# Reviewing a minibinder against a SpoIIAA-like protein from Litorimonas

The binder covers a largely hydrophobic surface on a SpoIIAA-like protein from Litorimonas, formed by two helical stretches and their adjoining loops, with a few charged side chains among them.

Target sequence: MIKTHNMELDVKDGIAYIGIGGRLTETEMSTALDWLGVQTDEHAQFNLCVTMHKLNMPSLGAAKEELSRLDEVFEMLKSVPKAAVISESQFIRAAAAIEGALIPNLKIKAYETKDRAKAIMWLKAG

Starting binder sequence: NLENLSFEEKKKLVEDAAKVAVNAIKGDDPESREWRKVLREVAKEYIKIIKKNNISSERVEIVADGLKEIAKVLQ

The two are predicted to dock like this:
């Protein structure tokens, strides 16, 4: 488990959990991307669960960090057959549609916060 | 539930989100100007990824109208 001011990272039973509870910083984004890289190195495939406890736009620094490594993100997501995103945001639903369209073999679903247990059950089913 | 949306509903979801995002950053303040630059570069990177990975035109169509909305405002 890695825990920062706005973020928690954990892996259990083939599911990588990313919890975001605030406005993500550049350093936190870099940490998350490095951590995902480790998961792709250690596992042939894994499922992803992203929870946004409080919806905030990322900092400009975090956005620029992800942008500079977008090709890496695209490659890492090829190791992810299923992703669940737990958020109330229509922006997150749109982001999920984009990623699902652009990444072969990725199945991605968006869930409301009250449906977290359903999301995890779906991730464990496959 | 995203997987239950039709092709056209996915297209509209992406387009509507792009419109809202662009409207949120139309201001003349320095932060809004930086966000517009970031969104333009994100769109360029997605286009490169689409070409590099030979993403099918059907899949690209889901995102195309959103990219056009970004392009209208961020030129």
């Amino acid at each position: 488990m890695i825990k920062t001011h706005n973020m928690e990272l954990d892996v259990k039973d083939g599911i990588a959990y990313i919890g975001i509870g605030g406005r993500l910083t550049e350093t936190e984004m870099s940490t998350a991307l490095d951590w995902l890289g480790v998961q792709t190195d250690e596992h042939a495939q894994f499922n992803l669960c992203v929870t946004m406890h409080k919806l905030n736009m990322p900092s400009l620094g975090a956005a620029k960090e992800e942008l500079s490594r977008l090709d890496e993100v695209f490659e890492m997501l090829k190791s992810v057959p299923k992703a669940a995103v737990i958020s109330e945001s229509q922006f997150i639903r749109a982001a999920a549609a984009i990623e699902g369209a652009l990444i072969p073999n990725l199945k991605i679903k968006a869930y409301e916060t009250k449906d977290r247990a359903k999301a995890i059950m779906w991730l464990k089913a496959g | 539930n995203l997987e239950n949306l039709s092709f056209e509903e996915k297209k509209k979801l992406v387009e509507d989100a792009a419109k809202v995002a662009v409207n949120a950053i139309k201001g003349d303040d320095p932060e809004s100007r930086e966000w517009r630059k970031v969104l333009r570069e994100v769109a360029k990177e997605y286009i490169k990824i689409i070409k590099k990975n030979n993403i099918s035109s059907e899949r690209v169509e889901i995102v195309a109208d959103g990219l056009k909305e970004i392009a209208k405002v961020l030129q």

All structures and outcomes here are computed, and none has been tested at the bench.

The binder has 75 residues and three helices. Helix 2 runs along target Leu60, Leu67, Leu70 and Phe74, while helix 3 meets target Ile98 and Ala101. Each mutant is made from, and compared with, the baseline, meaning the best design so far. Its mutations carry forward only if it becomes the new baseline.

## L2V and E3D

With L2V and E3D, the mutant scores about level with the baseline. In the binder's N-terminal loop, Val2 keeps target Ala96 and Ala97 and trades Ile108 for Arg93 and Ala110. The shorter Asp3 still touches target Lys109 but loses the salt bridge, which apparently matters little.

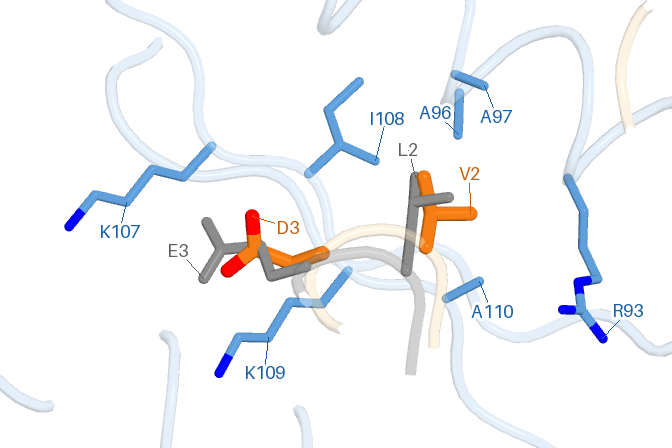
L2V and E3D near target Ala96, Ala97 and Lys109, with old side chains gray, new ones orange and target residues blue. Here and below, any dashes link polar atoms that lie close in one sampled model; only those that persist from model to model count as bonds in the text.

## Y46W and R59Y

Together, Y46W and R59Y are predicted to diminish binding. In the baseline, Tyr46 on helix 2 lies against target Leu70, Ile98 and Leu102, and Arg59 on helix 3 hydrogen-bonds to the target backbone at Gly100 and Ala101. The mutant cannot be placed reliably, so its contacts are unknown and either mutation could be responsible.

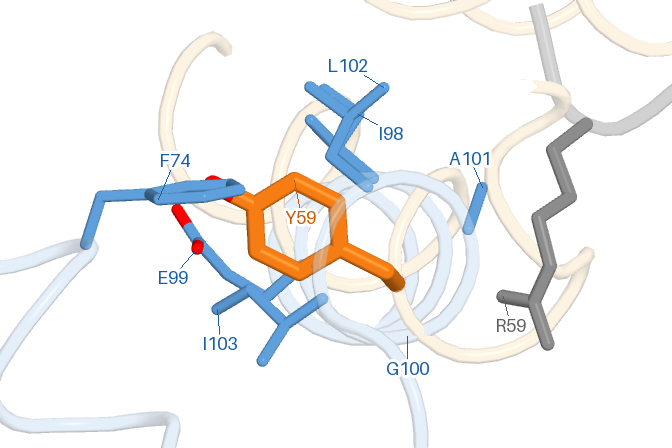
R59Y, laid onto the baseline's pose, near target Gly100, Ala101 and Leu102.

## V14I, I62M and V63E

The V14I, I62M and V63E mutant scores far below the baseline. Binder Val14 (helix 1) and Val63 (helix 3) originally touch target Ile98, while binder Ile62 touches target Ala101. No dependable pose emerges, though burying a glutamate against hydrophobic surface is a plausible cost.

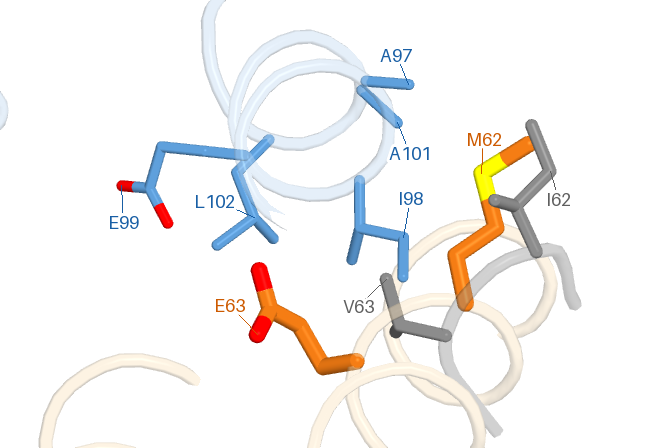
I62M and V63E beside target Ile98, Ala101 and Leu102.

## E34F and R59V

E34F with R59V is expected to give a weaker binder. Phenylalanine cannot form the salt bridge from Glu34 on helix 2 to target Lys64, nor can valine supply the side-chain hydrogen bonds of binder Arg59. Either loss might matter, but the mutant's placement is uncertain.

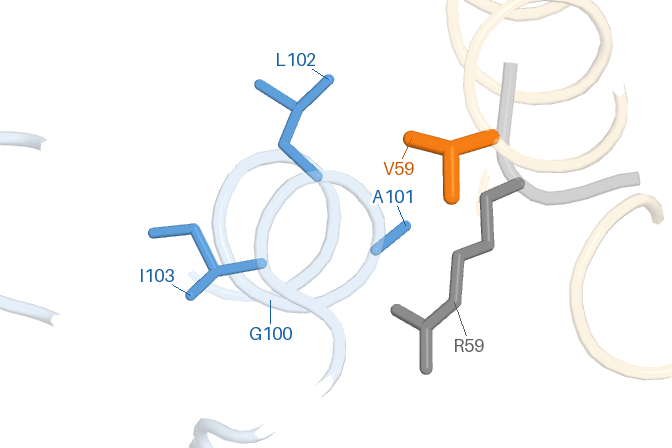
R59V next to target Gly100, Ala101 and Leu102.

## W35I, I49F and R59I

Combining W35I, I49F and R59I leaves the mutant behind in the prediction. On the baseline's helix 2, Trp35 spans target Met57, Pro58, Leu60 and Ala63, and Ile49 meets target Leu70 and Phe74. Both change as binder Arg59 is removed, and without a trustworthy pose the effects cannot be separated.

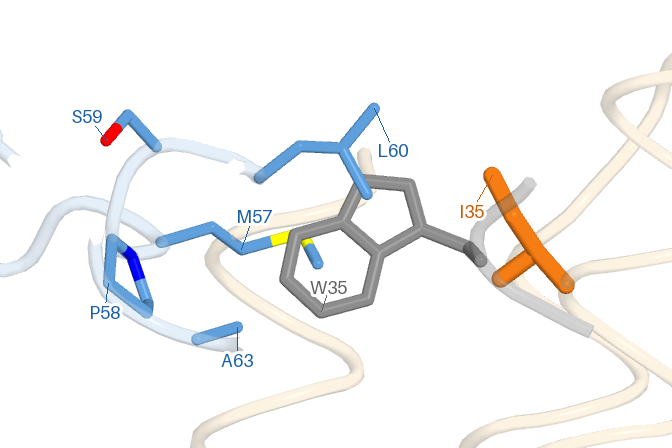
W35I, superimposed on the baseline's pose, with target Met57, Leu60 and Ala63.

## L2F and N53R

L2F and N53R leave predicted binding about the same. Binder Phe2 moves to target Ala101. At the end of helix 2, Arg53 replaces a hydrogen bond to target Lys78 with salt bridges to target Asp71 and Glu75. Repulsion from that nearby lysine may offset the gain.

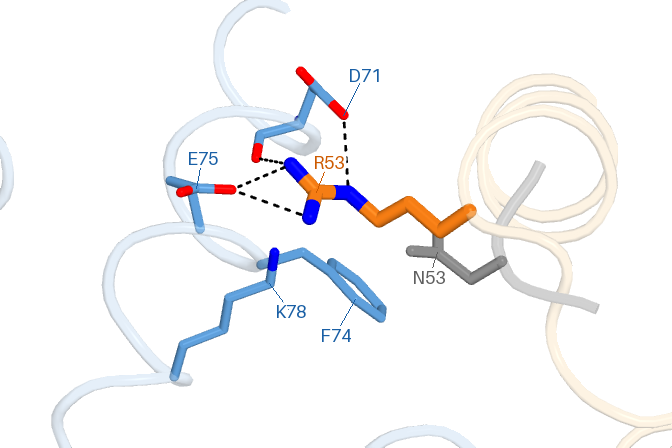
N53R among target Asp71, Phe74, Glu75 and Lys78.

## K26T, V42F and L67I

K26T, V42F and L67I are predicted to boost binding greatly, and all three enter the baseline. On helix 2, Val42 touches only target Leu67, whereas Phe42 also reaches target Leu70. The binder's own Ile67, on helix 3, newly grazes target Ile98, and loop position 26 has no lasting contact before or after.

The pose shifts too: binder Glu3 leaves target Lys109, and binder Glu45 moves from target Leu67 to Leu70, near the like charge of Asp71. Fuller hydrophobic coverage by the ring is a likely contributor, although no mutant isolates it.

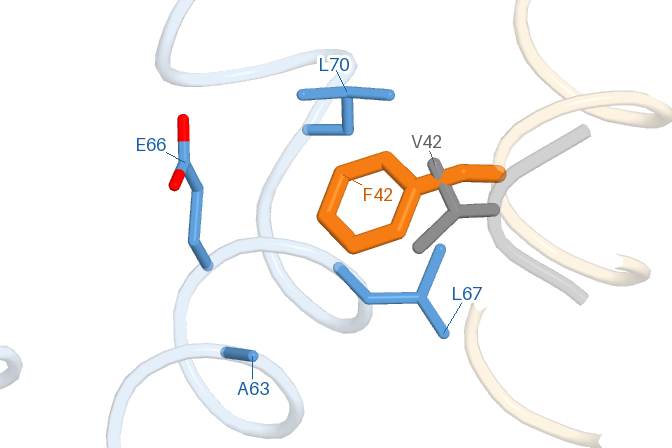
V42F facing target Ala63, Glu66, Leu67 and Leu70.

## E3K, A43M and N54G

The mutant carrying E3K, A43M and N54G roughly ties with the baseline. Binder loop positions 3 and 54 and helix 2 position 43 make no steady target contact in either form, which may explain the tolerance.

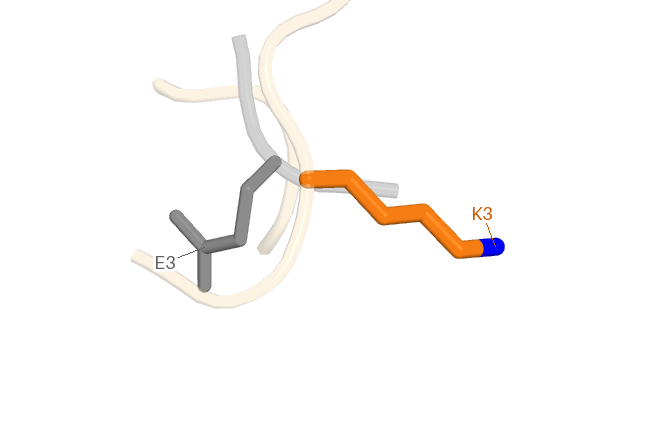
E3K, with no target residue close enough to draw.

## E3K and A43M

E3K and A43M alone also score about level. Neither residue engages the target, and binder Tyr46 slips off target Leu70 at no evident cost. Comparison with the previous mutant suggests that N54G makes little difference.

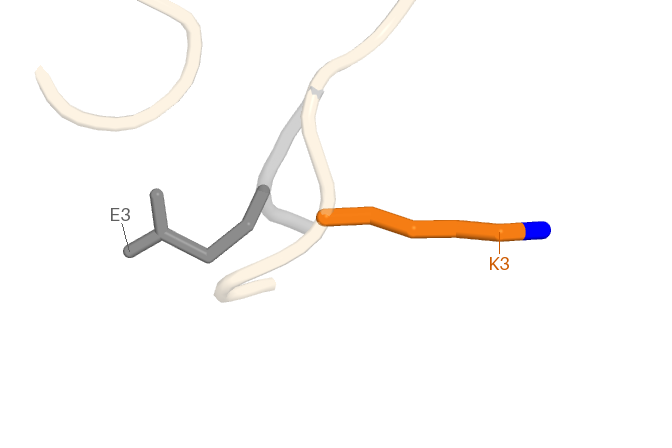
E3K, with the target too distant to appear.

## E3K, G27S and N53A

With E3K, G27S and N53A, the design is expected to be a weaker binder. The contacts do not explain this: binder Ala53 gains contact with target Pro104, while positions 3 and 27 stay off the target. One possibility is that the binder's loop needs the backbone freedom of Gly27.

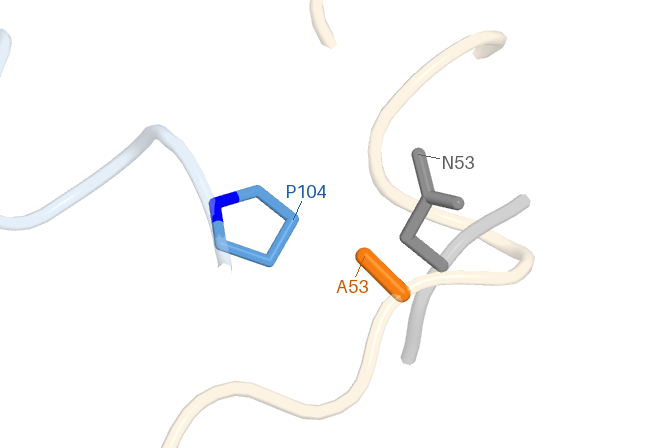
N53A beside target Pro104.

## E31Y, E34K and Y46F

E31Y, E34K and Y46F, all on helix 2, come out about even in the prediction. Binder Phe46 keeps target Leu70, Ile98 and Leu102, suggesting that the hydroxyl is dispensable. Binder Lys34 loses the salt bridge to target Lys64, while binder Tyr31 settles onto target Leu60 and hydrogen-bonds to Arg23, so gains and losses may cancel.

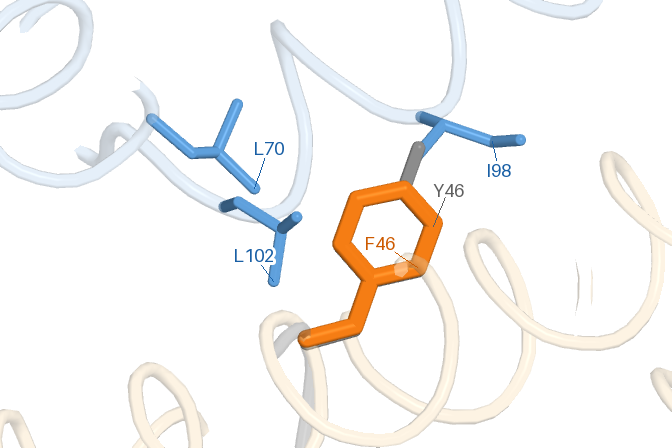
Y46F against target Leu70, Ile98 and Leu102.

## W35L, F42I and Y46I

W35L, F42I and Y46I are predicted to diminish binding sharply. Three aromatic residues on helix 2 become smaller aliphatic ones. Leu35 only brushes target Leu60, Ile42 loses target Leu70, and Ile46 retains only target Leu102. Binder Ile55 and Arg59 also come off target Pro104. The smaller side chains probably leave this surface poorly filled, though their separate shares are unknown.

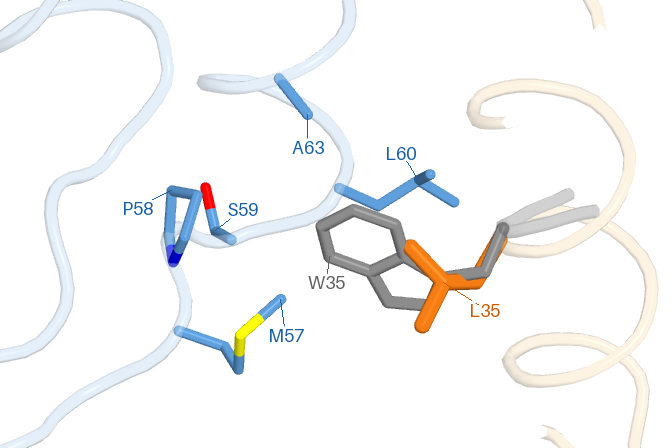
W35L near target Met57, Ser59, Leu60 and Ala63.

## W35F, E69Q and L74I

The W35F, E69Q and L74I mutant scores on a par with the baseline. Of the tryptophan's partners, binder Phe35 keeps only target Leu60. On helix 3, Gln69 remains marginal to the interface and Ile74 loses target Met57. A smaller ring at position 35 therefore seems adequate.

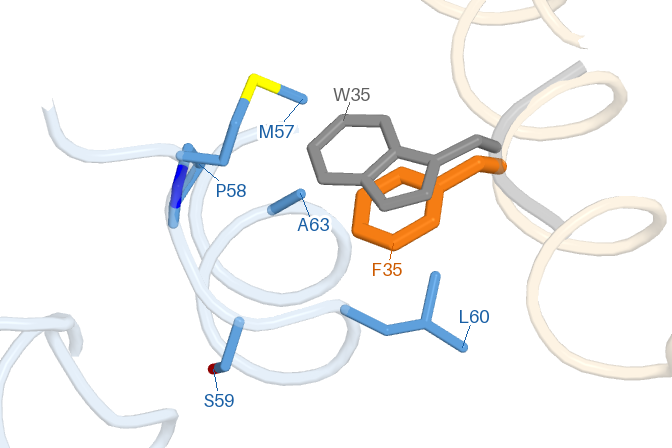
W35F alongside target Met57, Leu60 and Ala63.

## E31Q, R59Y and I70A

E31Q, R59Y and I70A come out behind in the prediction. Binder Gln31 skims target Leu60 just as glutamate does. On helix 3, Tyr59 still touches target Ala101 but loses the backbone hydrogen bonds and target Pro104, and Ala70 keeps target Phe91 without reaching Ala94. Lost polar anchoring and thinner packing could both contribute.

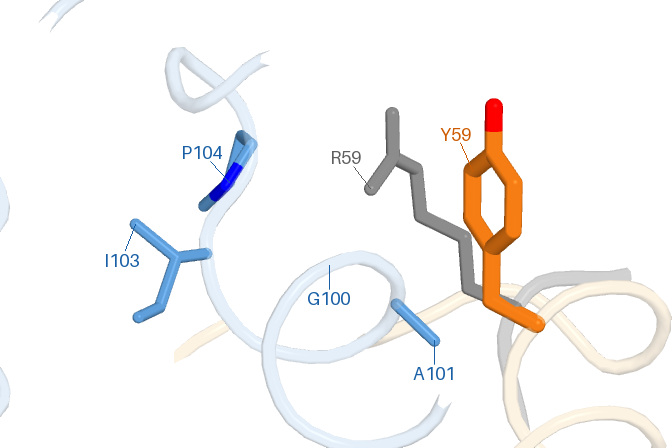
R59Y by target Gly100, Ala101 and Pro104.

## E34H, E41K and I50M

E34H, E41K and I50M make little difference to predicted binding. Along helix 2, His34 keeps target Leu60 but gives up Lys64, again suggesting an optional salt bridge. Binder Lys41 rests on target Leu67 as glutamate does, presumably through its carbon chain, and binder Met50 has a lighter hold on target Leu102.

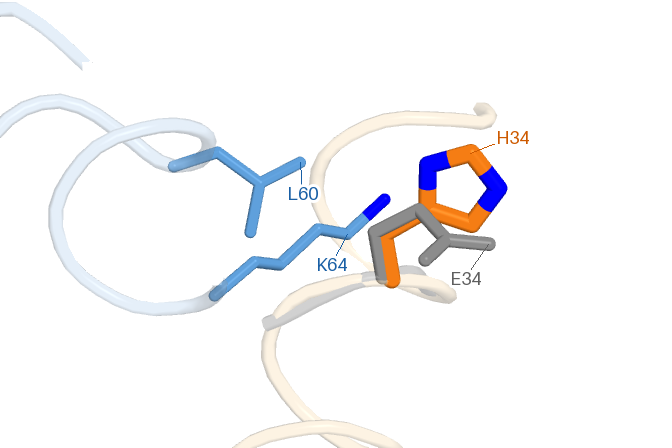
E34H with target Leu60 and Lys64.

## E34M, W35V and E45Y

The mutant with E34M, W35V and E45Y scores below the baseline. Binder Tyr45 replaces a like-charge pairing with hydrogen bonds to target Asp71 and adds contact with target Phe74. However, binder Met34 forfeits the salt bridge and binder Val35 holds only target Leu60. Since other mutants tolerate losing that bridge, the missing ring at position 35 is a likelier cause.

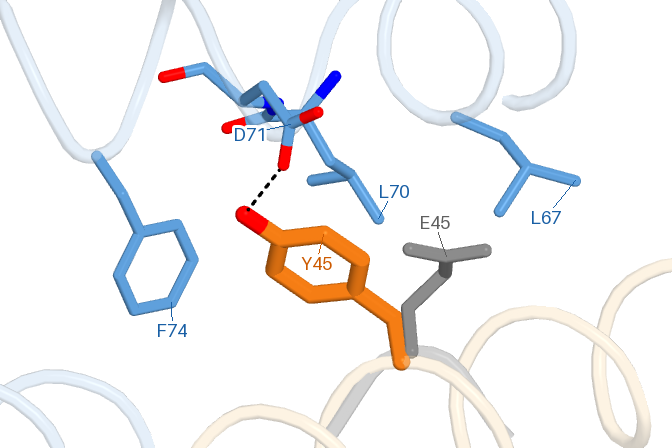
E45Y near target Leu70, Asp71 and Phe74.

## F42M, R59H and V73E

With F42M, R59H and V73E, expected binding is essentially unchanged. Binder Met42 keeps target Leu67 but loses Leu70, so that contact alone may not account for the earlier gain. Binder His59 preserves a hydrogen bond to the backbone of target Ala101. On helix 3, Glu73 lies against target Gln90 and Phe91 as valine does.

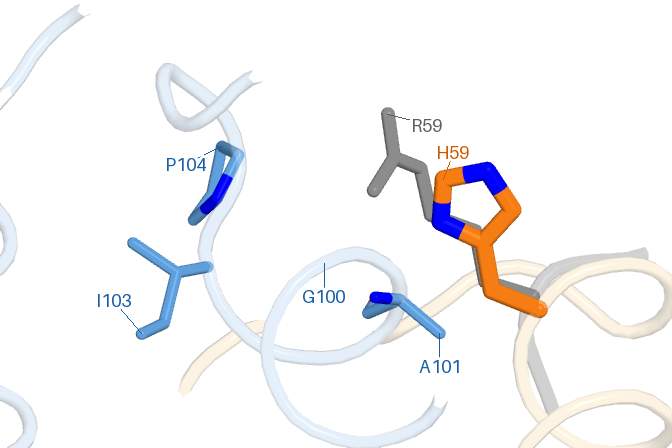
R59H beside target Gly100, Ala101 and Pro104.

## N1S and N53A

N1S plus N53A scores much like the baseline. Neither binder position holds a stable target contact, before or after. With N53A tolerated here and E3K elsewhere, G27S becomes the main suspect in the mutant that combines all three.

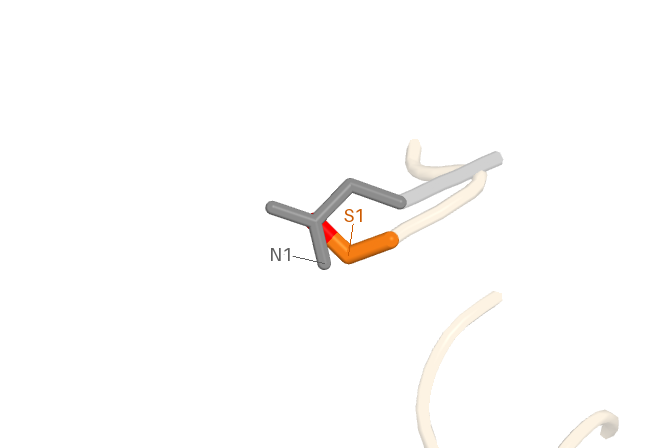
N1S, with no target residue within drawing range.

## K11E and P30E

K11E and P30E are predicted to boost binding, and both join the baseline. Position 11 on helix 1 and position 30 on helix 2 make no persistent target contact in either design, so contacts offer no explanation. A more negative overall charge or altered helix stability might be involved.

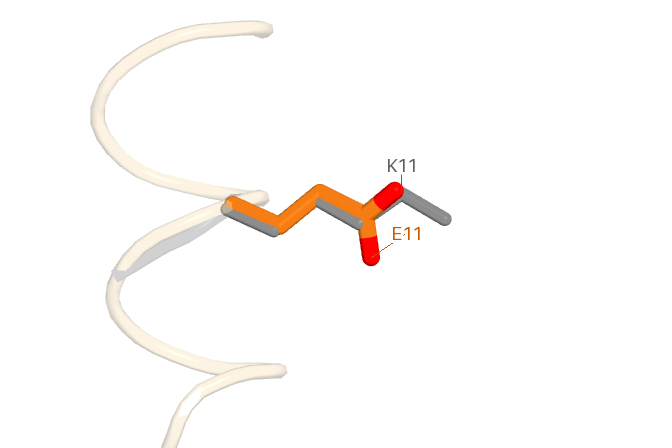
K11E, with no target residue near enough to show.

## The resulting design: K11E, K26T, P30E, V42F and L67I

The best design carries these five mutations, scores far above the starting binder and has a confidently predicted interface.

Final binder sequence: NLENLSFEEKEKLVEDAAKVAVNAITGDDEESREWRKVLREFAKEYIKIIKKNNISSERVEIVADGIKEIAKVLQ

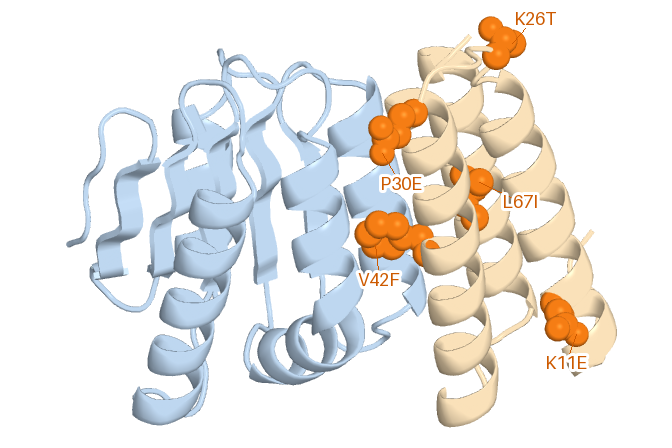
The whole final complex, with the target pale blue, the binder pale orange and side chains that differ from the start as orange spheres.

## What this target wants from a binder

The predictions favor large hydrophobic side chains along helix 2. Binder Trp35 covers target Met57, Ser59, Leu60 and Ala63; binder Phe42 covers target Ala63, Glu66, Leu67 and Leu70; and binder Tyr46 links target Leu70, Ile98 and Leu102. Phenylalanine appears acceptable at 35 and 46, and methionine at 42. Binder Ile49, Ile50 and Ile55 extend this nonpolar face around target Leu102.

On helix 3, the favored designs have arginine or histidine at 59, hydrogen-bonding to the target backbone at Ala101. They also keep hydrophobic Val63 against target Ile98 and Leu102, and Ile70 against target Phe91 and Ala94. Salt bridges seem less important, and binder positions 3, 34 and 41 tolerate charge reversal.

The predictions argue against aliphatic residues at binder position 35, valine or isoleucine at 42, isoleucine or tryptophan at 46, and tyrosine, valine or isoleucine at 59. Glutamate at 63, alanine at 70 and serine at 27 also occur only in mutants that fall behind. Because every mutant combines mutations, each of these preferences remains an inference.